Q: The target is an Fe-S-cluster containing protein from Burkholderia sp. JKS000303.

Target sequence: MALRVGLDPNKQCGGCTVCCEALNIDTPELKKDAGVMCQNACEAGCSIYENRPDVCRTWYCLWRRIPDMPENCRPDKVRVLFSLDQHLPPRNPFERLYITVRALDDTADWDRPEVSPVIGMLAQISPIPVWLSFQGNKRLLSPPLDVGNAIMKNLPPTDAAQAEQIALWRQRLMRF

Starting binder: QYVYKDVDASWIEEMLKEFDKKMKKFEKKYKKLKKKSNSEKDKEELKRLKFAMKLLKRLKEELEALAN

Predicted complex (target, then binder):
Amino acid sequence: MALRVGLDPNKQCGGCTVCCEALNIDTPELKKDAGVMCQNACEAGCSIYENRPDVCRTWYCLWRRIPDMPENCRPDKVRVLFSLDQHLPPRNPFERLYITVRALDDTADWDRPEVSPVIGMLAQISPIPVWLSFQGNKRLLSPPLDVGNAIMKNLPPTDAAQAEQIALWRQRLMRF
Amino acid sequence: QYVYKDVDASWIEEMLKEFDKKMKKFEKKYKKLKKKSNSEKDKEELKRLKFAMKLLKRLKEELEALAN
């Protein structure tokens, strides 16, 4: 298996099957819509782990990939999934490459004490967009929605602070 | 391996520069606070900064991988 650099060797999925639920899989070996639990998921994890389709062997959630993300932030425990995503083709400038924070059961899970600091940190530091997602609907968290709307709709800035944010994010998004 | 296709190399280069600027800022803030840290509030802020730096480093590594 060709793993990306940066998988945390001290973390294992264990009994977590959240990606088995979240991923859309459309291969000759396995077909599964996003949001439908995979037929191979069981209480102990993936029953075919060593023989997973290529998409399952090459995709990992950000919890597995970021060192020191707390063990108690494992997606199955907090019911929130952090992922690096792209929409091809992008429907808007903010979907070219982005972070998704998906609440699996309830948007209140974004406010868990294990989760909300991570969300806040991503929104503060990430130079790529951060989206909150629930039940197939996404809401832009970073940039702030008013800035995002101004860019999407080519609206004039409301003040100097917003103008600075618009310029910063146009630079980050480059060439839409 | 997660592969992002059709990513403009100039876009990635600009994002990498921004990551480096943020990393330097956090490193300076961390060093200052570490020398003065004595309260629970300061210890919590050091944890936040350390996590922020690791998160930034990981995101930078993801972007570097896309460039190759």

A: All structures and binding effects here are computed, not measured.

Q: What happens with phenylalanine in place of the binder's Glu18 and tryptophan in place of Glu62?

A: Computed binding goes up, making this the running best. Both glutamates give up salt bridges, to the target's Arg172 and Arg65 respectively. As the binder shifts, Phe18 in its first helix meets the target's Pro127, Arg170, Leu173 and Met174, while Trp62 in its second lies against the target's Leu62, Arg65 and Leu84. Added nonpolar contact may outweigh the lost charge pairs.

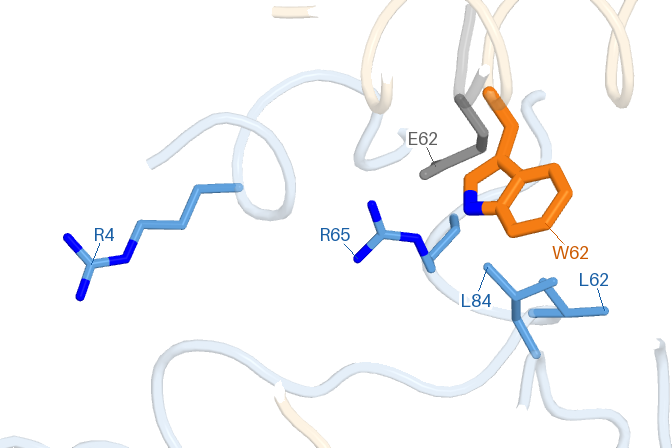
Tryptophan in place of Glu62 near target Leu62, Arg65 and Leu84, with the old side chain gray, the new orange and target residues blue. The close-ups each come from a single predicted structure, whose polar contacts are dashed; only those that persist from model to model count as bonds in the text.

Q: What about glycine in place of Tyr4, asparagine in place of Phe18 and histidine in place of Arg58?

A: The calculation disfavors them. Tyr4, in the opening loop, touches the target's Leu84, and second-helix Arg58 its Pro67. The variant has no reliable placement, so lost packing at 4 and 18 is only a possible cause.

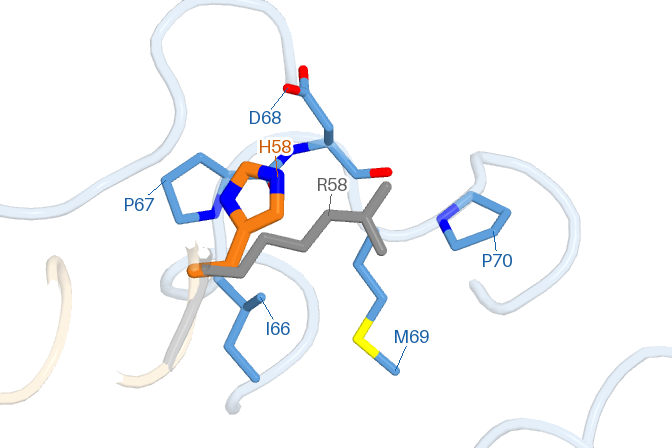
Histidine in place of Arg58, overlaid on the earlier pose near target Pro67 and Asp68.

Q: And phenylalanine in place of Gln1, with tyrosine in place of both Phe51 and Leu56?

A: This design is predicted to be harmful, and its pose is uncertain. Terminal Gln1 has no lasting contact, but second-helix Phe51 and Leu56 cover the target's Val118, Met121 and Ile125, a greasy patch that may not welcome hydroxyl groups.

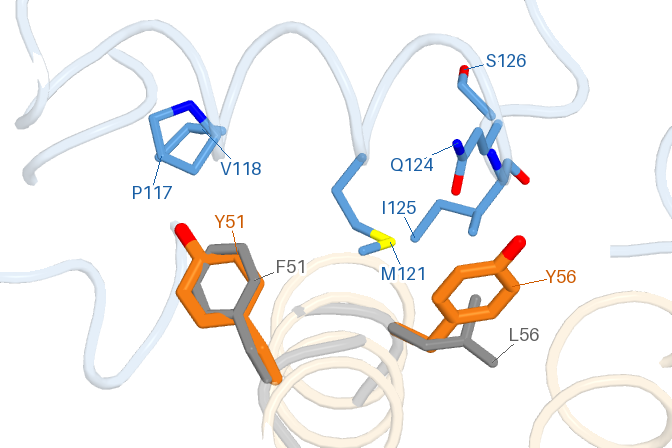
Tyrosines in place of Phe51 and Leu56, overlaid on the earlier pose near target Val118, Met121 and Ile125.

Q: How does tryptophan in place of Phe51 fare alone?

A: It is favored by the calculation and joins the running best. Trp51 keeps the packing on the target's Val118 and Met121 and adds a hydrogen bond to its Pro67 backbone. Unlike phenylalanine, tryptophan has a ring NH to donate, which plausibly explains the gain.

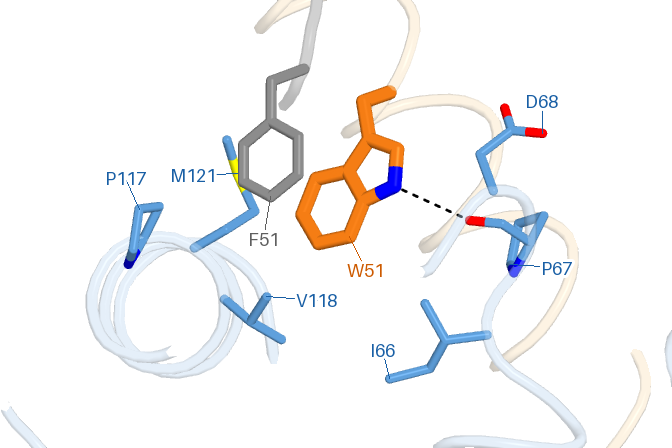
Tryptophan in place of Phe51 near target Pro67, Val118 and Met121.

Q: What of arginine in place of Lys54 and phenylalanine in place of Arg58, both in the second helix?

A: Computed binding goes down. Arg54 preserves the salt bridge to the target's Asp68. Phe58 packs against the target's Leu62, Arg65 and Leu84 but cannot replace arginine's hydrogen bond to the Arg65 backbone. The binder also shifts and loses opening-loop contacts, so the cause may be spread out.

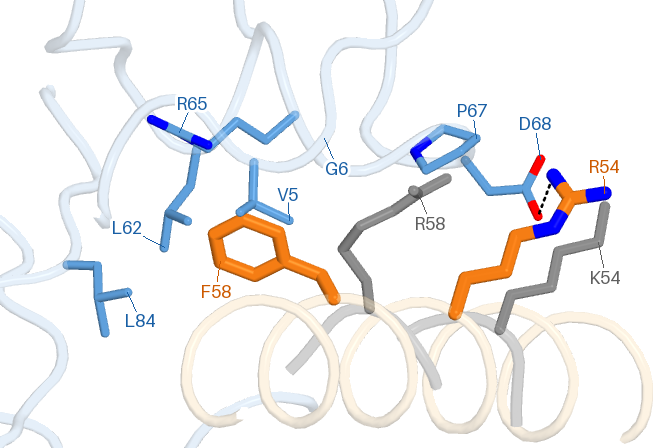
Arginine in place of Lys54 and phenylalanine in place of Arg58 near target Arg65, Asp68 and Leu84.

Q: Suppose we put methionine in place of Phe26 and valine in place of Leu66?

A: The pair is predicted to be harmless, but is not kept. First-helix position 26 trades the target's Ile125 for Phe176. Near the binder's end, Val66 leaves the target's Leu3, keeps Leu97 and hydrogen-bonds to Arg96 through its own backbone. These exchanges seem to balance.

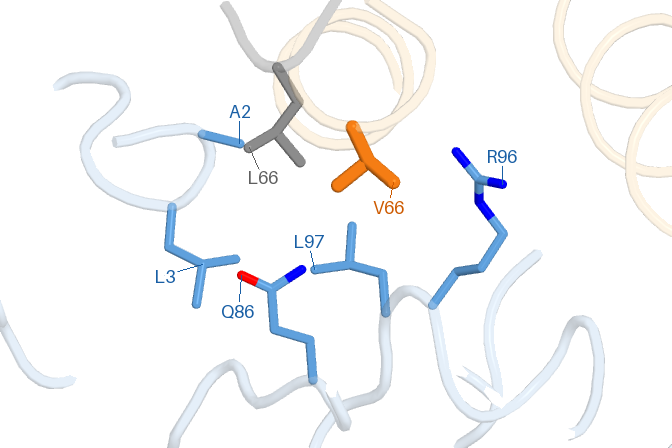
Valine in place of Leu66 near target Leu3, Arg96 and Leu97.

Q: What follows from threonine in place of Met15 and leucine in place of Phe18?

A: The design is disfavored by the calculation. Both original first-helix residues rest on the target's Pro127 and Arg170. In the shifted pose, short, polar Thr15 has no steady partner and Leu18 touches only the target's Arg172, suggesting too little coverage.

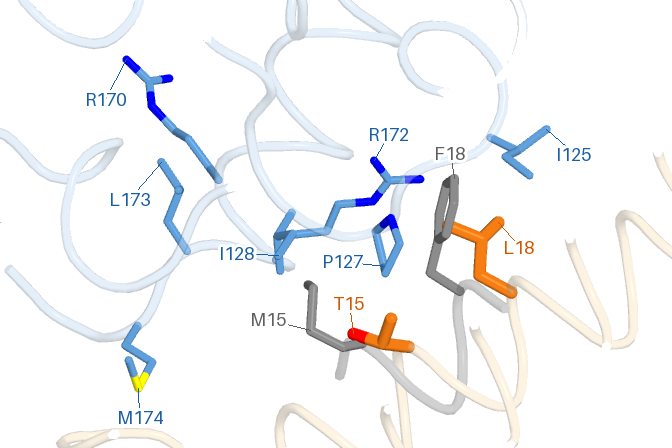
Threonine in place of Met15 and leucine in place of Phe18 near target Pro127, Arg170 and Arg172.

Q: And leucine in place of Tyr2, in the opening loop?

A: Computed binding hardly changes, and the running best stays. Leucine keeps tyrosine's contact with the target's Leu23 and adds its Val55, so the ring seems dispensable.

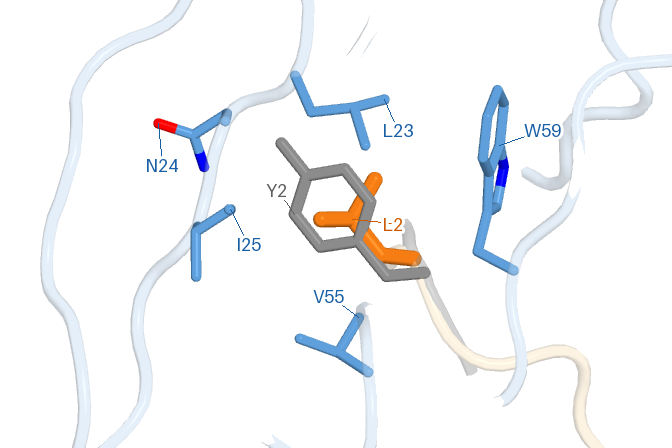
Leucine in place of Tyr2 near target Leu23 and Val55.

Q: How about alanine in place of Arg48 and methionine in place of Trp51?

A: Computed binding drops sharply, and no dependable pose emerges. Both original second-helix residues lean on the target's Met121. Shrinking them probably uncovers it, and methionine cannot supply tryptophan's hydrogen bond.

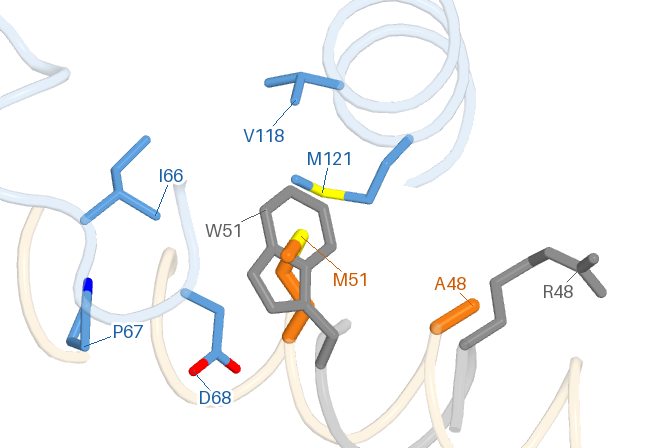
Alanine in place of Arg48 and methionine in place of Trp51 near target Pro67, Val118 and Met121.

Q: What about proline in place of Lys25 and phenylalanine in place of Leu56?

A: They are predicted to be very harmful. Lys25 touches the target's Met174 and Leu56 its Ile125, while the variant's contacts are uncertain. Proline could disrupt the first helix, or the larger ring could crowd the interface.

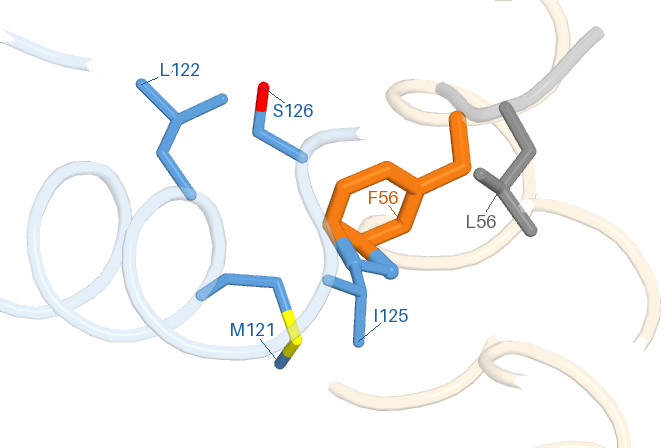
Phenylalanine in place of Leu56 near target Met121 and Ile125.

Q: Now leucine in place of Phe18, glutamine in place of Trp62 and valine in place of Leu63?

A: The calculation favors this design, which becomes the running best. The pose shifts, leaving Leu18 on the target's Pro127 and Arg172. Gln62 gives up the target's Leu62 but hydrogen-bonds to Arg65, and Val63 settles against the target's Leu97, which leucine only grazed. No mutation can be credited alone, though leucine at 18 is evidently tolerable with Met15 present.

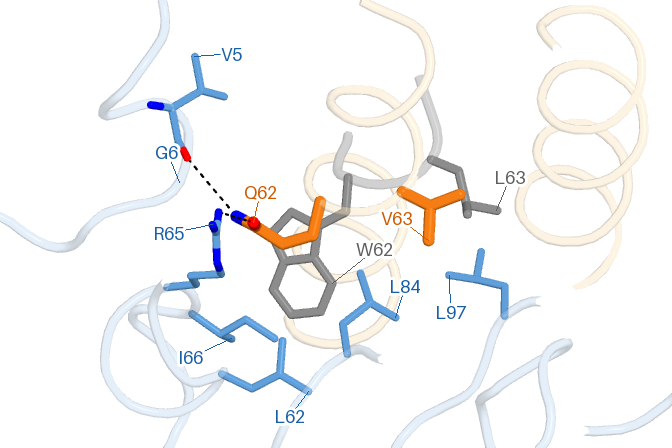
Glutamine in place of Trp62 and valine in place of Leu63 near target Arg65 and Leu97.

Q: What of leucine in place of Tyr2 again, with glutamate in place of Lys22?

A: Together they are predicted to be helpful, and both enter the running best. First-helix Lys22 hydrogen-bonds to the target's Gln124 backbone but sits near its positive Arg172. Glu22 turns that repulsion into a salt bridge and touches the target's Pro127. Leu2 loses tyrosine's packing and merely brushes the target, so the charge reversal is the likelier cause.

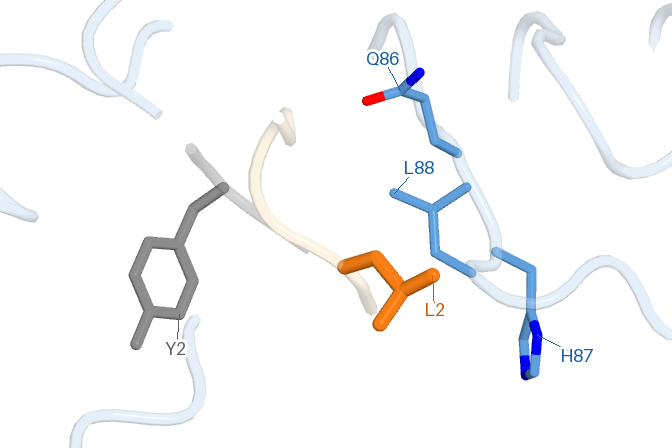
Leucine in place of Tyr2 near target Gln86, His87 and Leu88, with the old binder overlaid on the new pose.

Q: And phenylalanine in place of Trp11, with arginine in place of Lys54?

A: Computed binding stays level, and neither is kept. First-helix Phe11 retains the target's Arg96 and Leu97 and adds Arg175 and Phe176, while Arg54 adds a salt bridge to its neighbor, the target's Asp68. The contacts do not explain why nothing is gained.

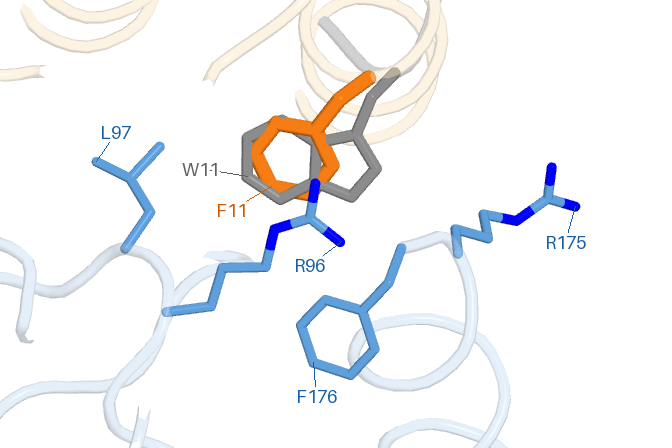
Phenylalanine in place of Trp11 near target Arg96, Leu97, Arg175 and Phe176.

Q: What happens with methionine in place of Phe26, glutamate in place of Ala52 and phenylalanine in place of Leu55?

A: Computed binding goes down. Met26 keeps the target's Ile125, and second-helix Phe55 reaches more nonpolar residues, including the target's Ile66 and Leu122. However, Glu52 puts a charge against the target's Met121, and Arg48 loses its contacts with Met121 and Gln124. Crowding or a buried charge could be responsible.

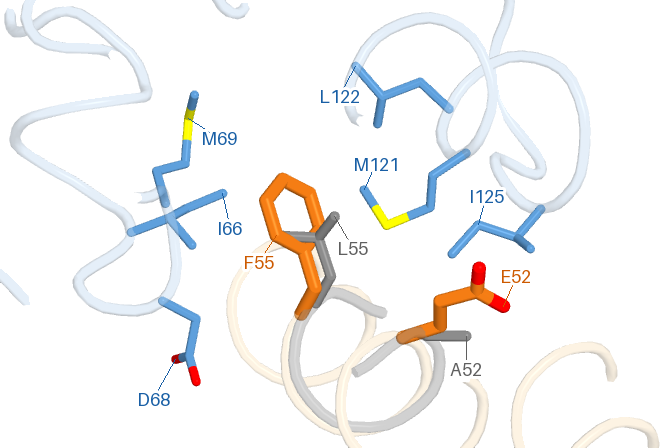
Glutamate in place of Ala52 and phenylalanine in place of Leu55 near target Ile66, Met121 and Leu122.

Q: How does arginine in place of Gln62 fare?

A: It is strongly disfavored by the calculation. Glutamine's hydrogen bonds to the target's Gly6 backbone and Arg65 disappear, and two positive charges now meet. That repulsion probably drives the accompanying shift, which takes the binder's Trp51 off the target's Val118 and Asp68.

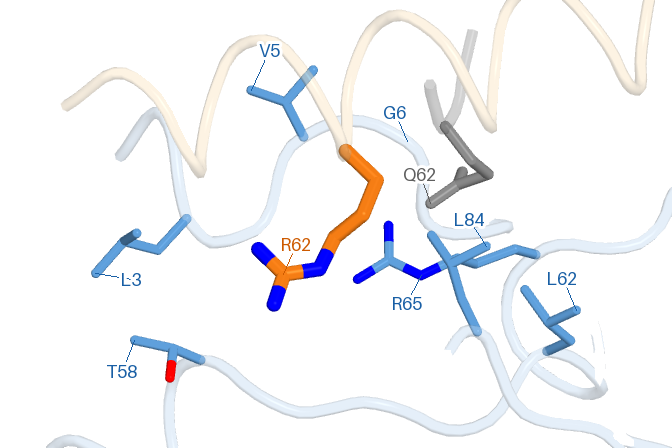
Arginine in place of Gln62 near target Gly6, Arg65 and Leu84.

Q: What about asparagine in place of Gln1, lysine in place of Glu14 and histidine in place of Arg58?

A: These are predicted to be harmless, leaving the running best unchanged. Position 1 remains peripheral, and first-helix Lys14 gains a contact with the target's Met174. His58 keeps the target's Ile66 and Pro67 and swaps the Asp68 salt bridge for a hydrogen bond, apparently an adequate substitute.

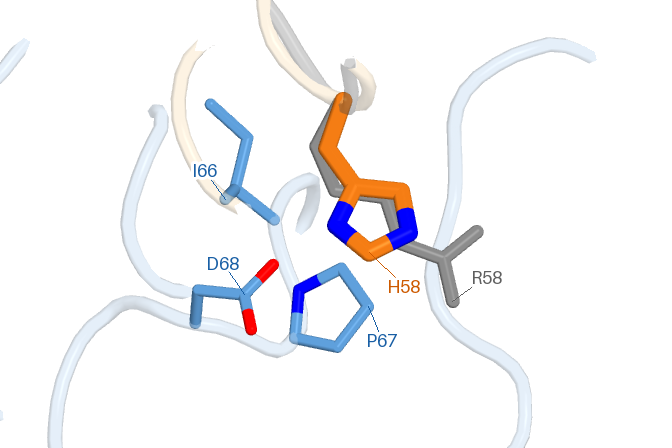
Histidine in place of Arg58 near target Ile66, Pro67 and Asp68.

Q: Which design is best overall?

A: The one carrying Leu2, Leu18, Glu22, Trp51, Gln62 and Val63, with computed binding far above the start: QLVYKDVDASWIEEMLKLFDKEMKKFEKKYKKLKKKSNSEKDKEELKRLKWAMKLLKRLKEQVEALAN

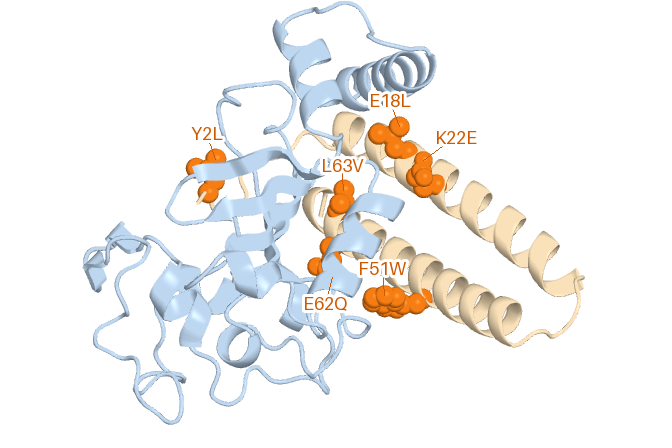
The final complex, with the target pale blue, the binder pale orange and mutated side chains as orange spheres.

Q: What does this target want from a binder?

A: The predictions favor nonpolar cover over the target's Val118, Met121 and Ile125, supplied by the binder's Trp51, Ala52, Leu55 and Leu56, with Arg48 alongside and Trp51 also hydrogen-bonding to target backbone. They favor hydrophobic binder residues at 15, 18 and 19 by the target's Pro127 and Ile128, and at 11, 63 and 66 by its Leu97. Polar partners complete the interface: binder Glu22 for target Arg172, Gln62 for Arg65, and a hydrogen-bond donor at 58 for Asp68.

Above all, the predictions argue against a positive charge facing the target's Arg65. Less certainly, since these mutations come in groups, they discourage shrinking binder residues 15, 48 and 51, a charge at 52, aromatic rings at 56 and proline in the first helix.